# Side-chain changes in a minibinder against bacterial GTP cyclohydrolase 1

The surface covered on bacterial GTP cyclohydrolase 1 comprised a group of helices, neighboring strands and the loops around them, with aromatic and aliphatic side chains interspersed among charged ones. The binder was a 64-residue miniprotein with two helices. All structures and outcomes were computed predictions, and no binding was measured.

Target sequence: MSHDTFDENDWKRFLKHIGEDPNRPGLHETPARVQKAWRQWTAGYAQDPAEVLKVFEDGAEQYNELIVVRGIPVYSHCEHHLAPFFGKATIGYLPNGKIVGLSKLTRLVDCFARRLQVQERLTTQVAEALMTHLQPKAVGVVVSCRHMCMESRGIRTAGEETVTSAMLGELQPNLALRTEFLALARDK

Starting binder: GRSREERREFFRELYREMEEFFEDMLEYLEENGGDADDIAELREMAAIWLAWMQMIFEDFERNQ

Predicted structure:
């Protein structure tokens, strides 16, 4: 309900619930810090991907090659246990008259990552938002993350990554283009 | 089925990887024009995120 608030006293109650003393020195500031942090970690629910991707066309750009941006940070929380998962995204697109800057792509990823998430959904949402609002000829998104919650991903050891991808537009039927994109996405 | 020792080792390795991840993000911001407010915010969020991770791990241990 829009009138419900979740404040520092609720976080203190959570700490008491799990068997802690919220007044001990190590936890004294924790309720305020966690409340602030969870507002930021879920800020994506209030963001509009269309506004993040708002671009102004420059009539000088007729670039027709695949654009690939690597190393976009991904930091999110698994909806199953609110546990962190983190890693990097690679975004490739074949432009159709519009080019977006790195900062816009990073903000788009943050828009979906700052929610309770599933990595597959995060990957798909980024790809679909790019296709819808940038209208490129093709989009490819690869997300590679480490997960704290082993049940949701079947992870057995630290260091293993879960890789998800979404391919839209001309990347779907064009094996050569898809192969090139995937090779660039794996290159470190 | 993981043992208690295997879960603790997994957490230690994951914690170290998360620290490295945030160090890399801080370096990225510094090299690419992040201002002091952005850097300070990331440092604060990293500290809280690591504390949140530890709290979740302790909850997992109790529910075993």

Each round changed the best design so far, called the parent. The starting binder could not be placed reliably on the target.

## Round 1: E17A

As a result of E17A, predicted affinity held about level. In the variant, A17 of binder helix 1 lay against target F86 and R146, but the parent offered no dependable pose for comparison. The change was not kept.

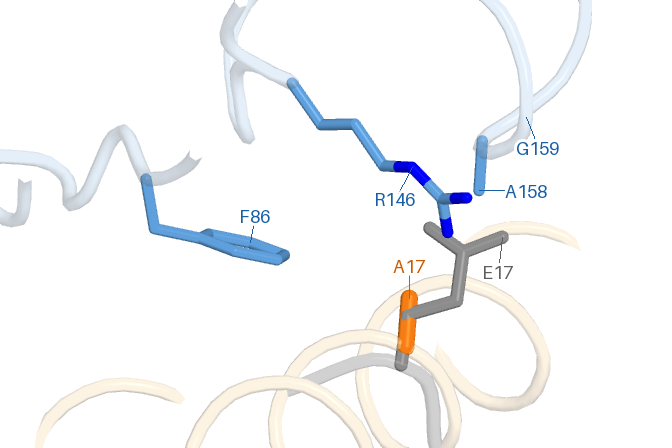
E17A, with the old side chain in gray, the new one in orange, and target F86, R146, A158 and G159 in blue. Each close-up shows one of several predicted models, with close polar atoms joined by dashes; the text goes by what most predictions agree on, which may be fewer bonds.

## Round 2: I56Y

I56Y, in helix 2, rendered the design a weaker predicted binder. Neither parent nor variant had a reliable pose, so contacts could not explain the decline. Isoleucine was retained.

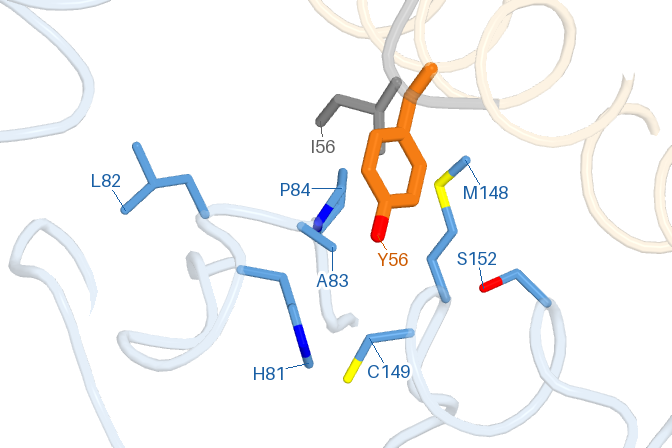
I56Y with target H81, A83, P84 and M148.

## Round 3: R2L+D38E

Engineered into the parent, R2L+D38E tightened modelled binding. The binder now adopted a defined pose, with L2 in its N-terminal loop resting on target M150, whereas E38 in its second helix made no consistent contact. Leucine plausibly suited the nonpolar methionine better than arginine had, although neither change was tested alone. This variant became the parent.

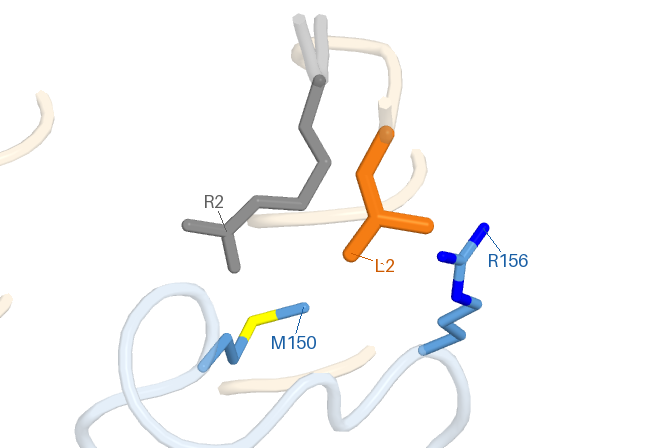
R2L with target M150 and R156.

## Round 4: L14N

For the binder carrying L14N, predicted association was disfavored relative to the parent. L14 in binder helix 1 had nestled against target F86 and M148, and with asparagine the pose became uncertain. A polar amide was probably a poor match for these hydrophobic neighbors. Leucine stayed.

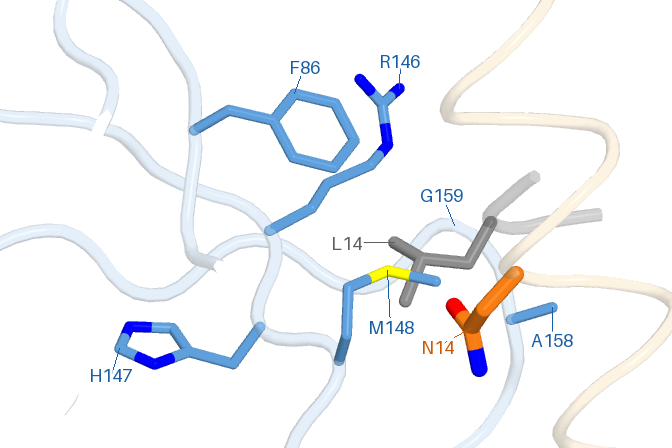
L14N with target F86, R146 and M148.

## Round 5: R7N+F21T

Once R7N+F21T was made in helix 1, the computed interaction was severely undermined. Binder R7 had lacked a steady partner, whereas F21 had covered target P73, Y75, F86 and G87. The variant could not be placed with confidence. Loss of the broad aromatic ring was the likelier cause, though it was not isolated. Both changes were discarded.

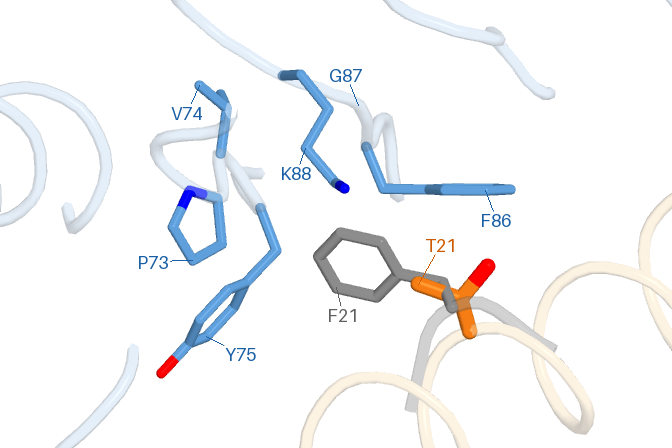
F21T, laid onto the parent's pose, with target P73, Y75, F86 and G87.

## Round 6: I56F

With I56F included, the binder was predicted to underperform the parent. Binder I56 had contacted target A83 and M148, and phenylalanine left no reliable pose. Together with the tyrosine result, this suggested that the site accommodated a branched aliphatic group better than an aromatic ring. The parent was unchanged.

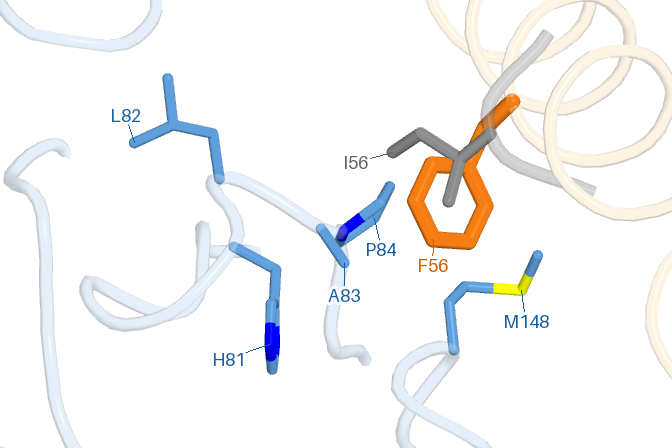
I56F with target H81, A83, P84 and M148.

## Round 7: E17A+I48A

As a result of E17A+I48A, predicted affinity increased. Binder position 17 gave up a salt bridge to target R146 but still lay against that residue and F86. In binder helix 2, A48 kept the isoleucine's contacts with target R33 and W41 and lost that with A37, while binder M55 newly reached target L15.

A smaller residue at position 48 may have let the helix settle better against the target's helices. The neutral result for E17A alone also pointed toward I48A, although it came from a different parent. Both changes were carried forward.

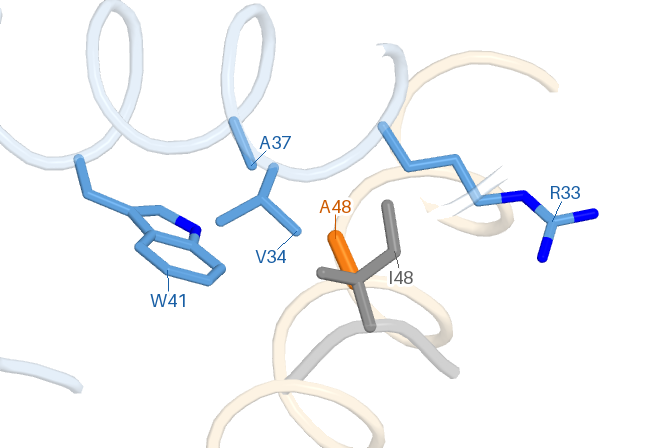
I48A with target R33, V34, A37 and W41.

## Round 8: F21Y+W52G

F21Y+W52G made the design a far weaker predicted binder, with no dependable pose. W52 in binder helix 2 had sat among target W11, F14, W38, W41, L82 and P84 and hydrogen-bonded to the L82 backbone. Glycine removed that entire side chain and may also have destabilized the helix. Tyrosine added a hydroxyl where binder F21 had met target P73, Y75, F86 and G87, and its share of the loss could not be separated. Neither change was kept.

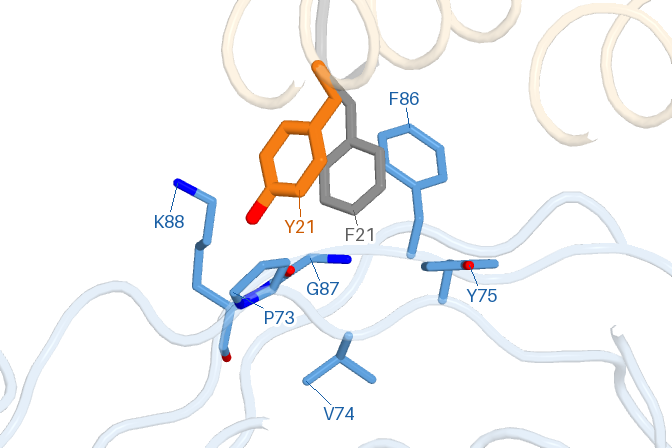
F21Y, superimposed on the parent's pose, with target P73, Y75, F86 and G87.

## Round 9: L2I+E13K+E58D

Introduced into the parent, L2I+E13K+E58D loosened modelled binding. Where binder L2 had rested on target M150, I2 only grazed M150 and I155. K13 in binder helix 1 made fuller contact with target A158 than glutamate had. In helix 2, D58 lacked the parent's close approach to the like-charged target E20 and had no steady partner. These apparent gains may have been outweighed by poorer packing at position 2 and by binder A48 losing contact with target R33. The set was rejected.

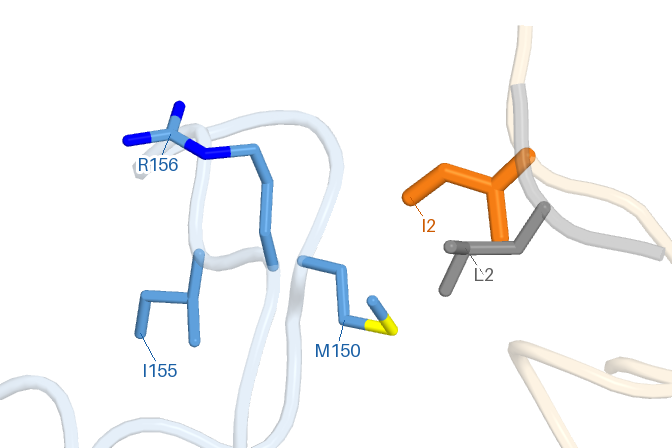
L2I with target M150, I155 and R156.

## Round 10: Y28F+R62K

For the binder carrying Y28F+R62K, computed association was strongly disfavored. Y28 in binder helix 1 had only brushed target L102, and R62 in helix 2 had donated a hydrogen bond to the backbone of target I18. The variant had no trustworthy placement. Losing that bond may have contributed, but such sparse contacts did not explain so large a decline. The parent was retained.

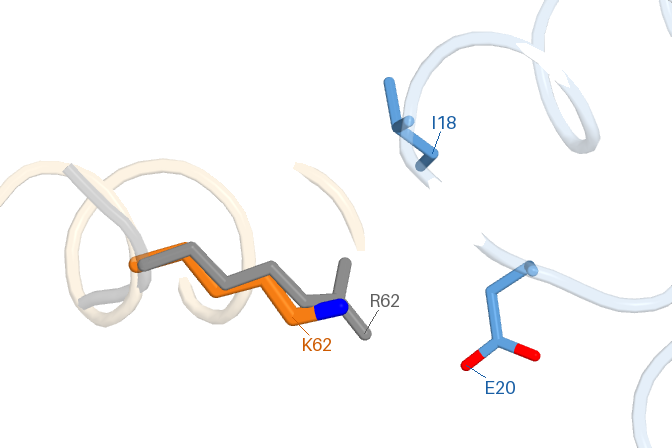
R62K, laid onto the parent's pose, with target I18 and E20.

## Round 11: L14I+A17L+A48T

Once L14I+A17L+A48T was made, the predicted interaction was greatly weakened. Binder I14 kept target F86 and M148 but traded R146 for A158, and binder L17 added A158 to its contacts with F86 and R146. Binder T48 still met target R33 but exchanged W41 for V34 and A37, while binder M55 lost target L15. The β-branched isoleucine and threonine, which are less favorable in helices than the residues they replaced, may have disturbed the fit, but no single change could be blamed. None was carried forward.

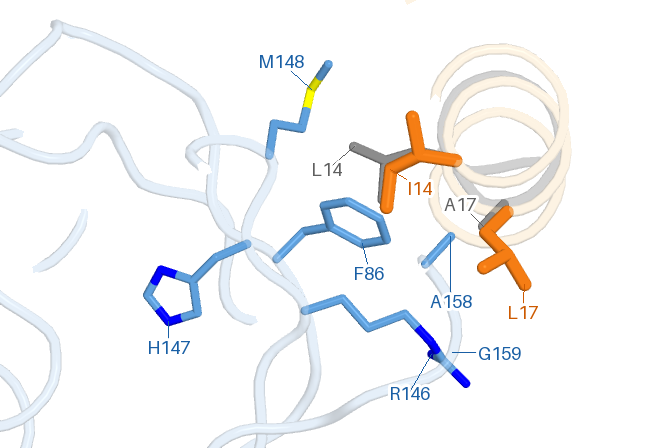
L14I+A17L with target F86, R146, M148 and A158.

## Round 12: F11S

With F11S included, the binder was expected to fall far short of the parent. F11 in binder helix 1 had leaned on target M148, and serine made no lasting contact. Elsewhere, binder E41 and M45 lost target Q40, and binder I56 lost M148. New contacts formed from binder Y28 to target P73 and T106, and from binder F57 to M148. This rearrangement suggested that the phenylalanine helped to position both helices, and it was retained.

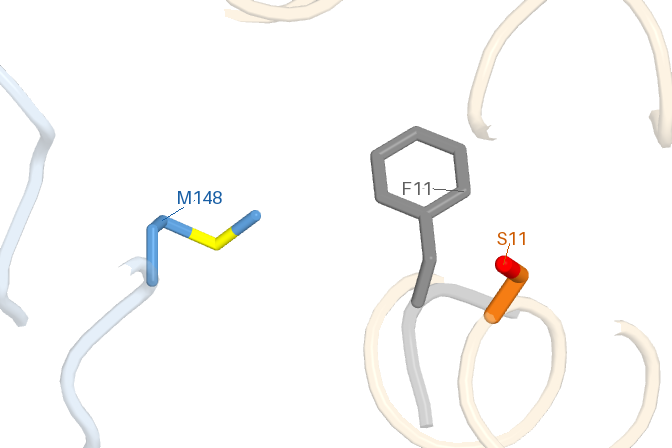
F11S with target M148.

## Round 13: E41M+A48L

As a result of E41M+A48L, predicted affinity fell sharply, and the pose became uncertain. E41 in binder helix 2 had hydrogen-bonded to target Q40, a role for which methionine is poorly suited. Leucine restored bulk where binder A48 had fitted against target R33 and W41. Either change could have been responsible, and both were dropped.

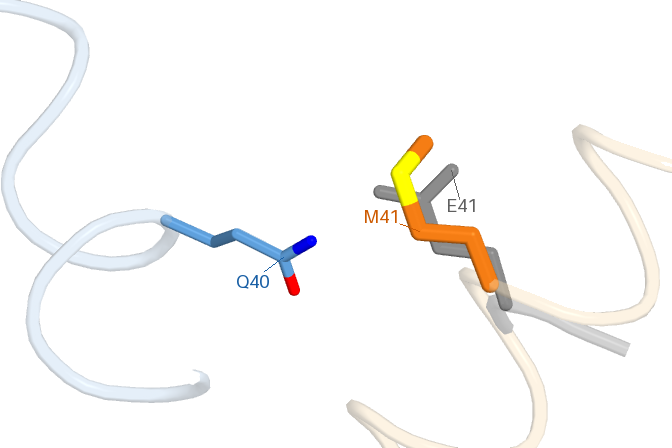
E41M, superimposed on the parent's pose, with target Q40.

## Round 14: W49Y

W49Y rendered the design a far stronger predicted binder. Like the tryptophan, Y49 in binder helix 2 lay among target W41, Y75, H77 and P84. It gave up packing against F85 and F86 and a hydrogen bond to H77, but gained hydrogen bonds to the target backbone at S76 and F85. The tyrosine hydroxyl can both donate and accept, so it probably satisfied exposed backbone groups on the strands while the ring preserved most of the packing. This variant became the parent.

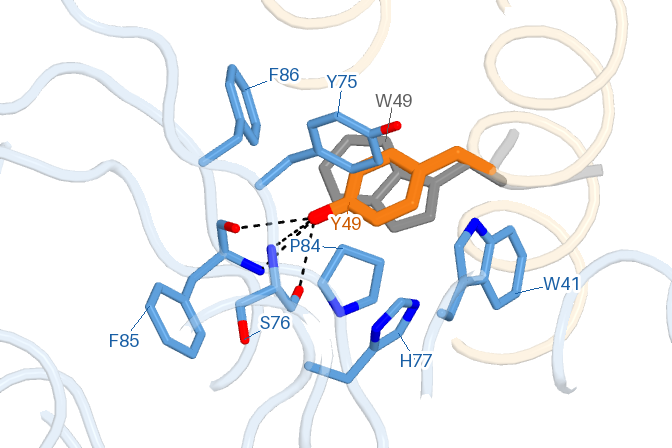
W49Y with target W41, Y75, S76, H77, P84 and F85.

## Round 15: M18A+M55L+R62K

Engineered into the parent, M18A+M55L+R62K tightened predicted binding. A18 in binder helix 1 kept target F86 but lost P84. L55 in helix 2 kept target L15 but lost F14, I18 and T30. Binder K62 merely skimmed target I18, G19 and E20, without the arginine's backbone hydrogen bond, and binder R7 lost a contact with target M150.

These reduced contacts did not explain the gain, although replacing flexible methionines may have lowered the cost of ordering side chains. R62K had also appeared in the unfavorable pair of round 10, so its own effect remained unresolved. All three changes were kept.

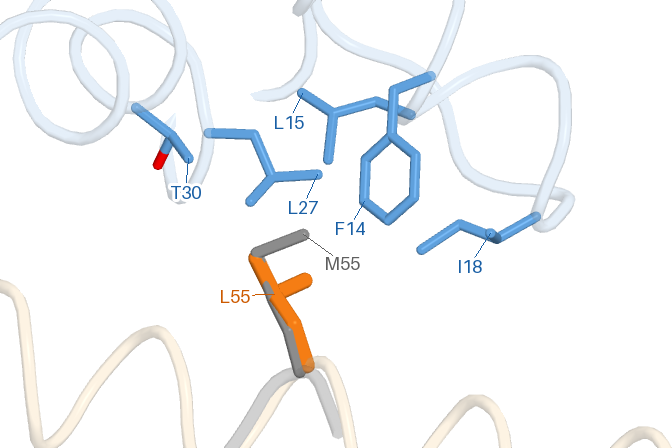
M55L with target F14, L15, I18 and T30.

## The design carrying R2L+E17A+M18A+D38E+I48A+W49Y+M55L+R62K

The round 15 variant was the best overall. It was predicted to bind far better than the starting design, with a confidently modelled interface.

Final binder: GLSREERREFFRELYRAAEEFFEDMLEYLEENGGDADEIAELREMAAAYLAWMQLIFEDFEKNQ

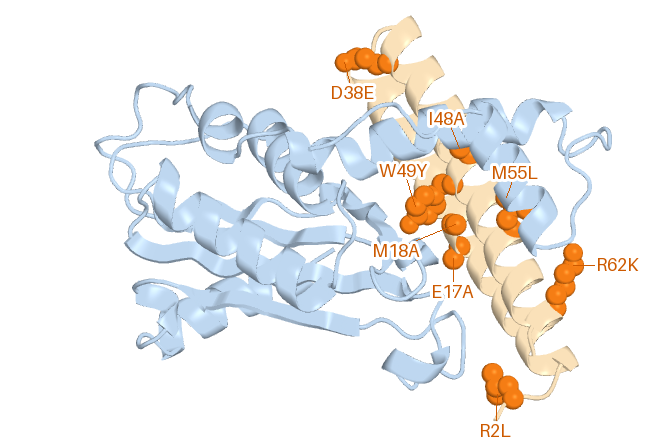
The final complex, with the target in pale blue, the binder in pale orange and side chains that differ from the start as orange spheres.

## What the predictions favored

The predictions favored a largely hydrophobic face across both binder helices. On helix 2, W52 filled the aromatic cluster around target W11, F14, W38 and W41, and Y49 combined ring packing with hydrogen bonds to the target's strand backbone. Tyrosine at that position gave the only improvement traced to a single change. On helix 1, large nonpolar residues were preferred to smaller polar ones at position 11, against target M148, and position 14, against F86 and M148. Binder F21 covered the target patch formed by P73, Y75 and F86, although it, like W52, was only changed in combination. Binder F10, F22 and M25 extended the face but were never varied.

Evidence from combined changes supported alanine at binder positions 17, 18 and 48 and leucine at 2 and 55. The clearest changes to avoid were serine at 11, asparagine at 14 and aromatic rings in place of I56. With less certainty, the predictions also disfavored removing the rings at 21 or 52, enlarging A48, and giving up the hydrogen-bonding side chain at 41.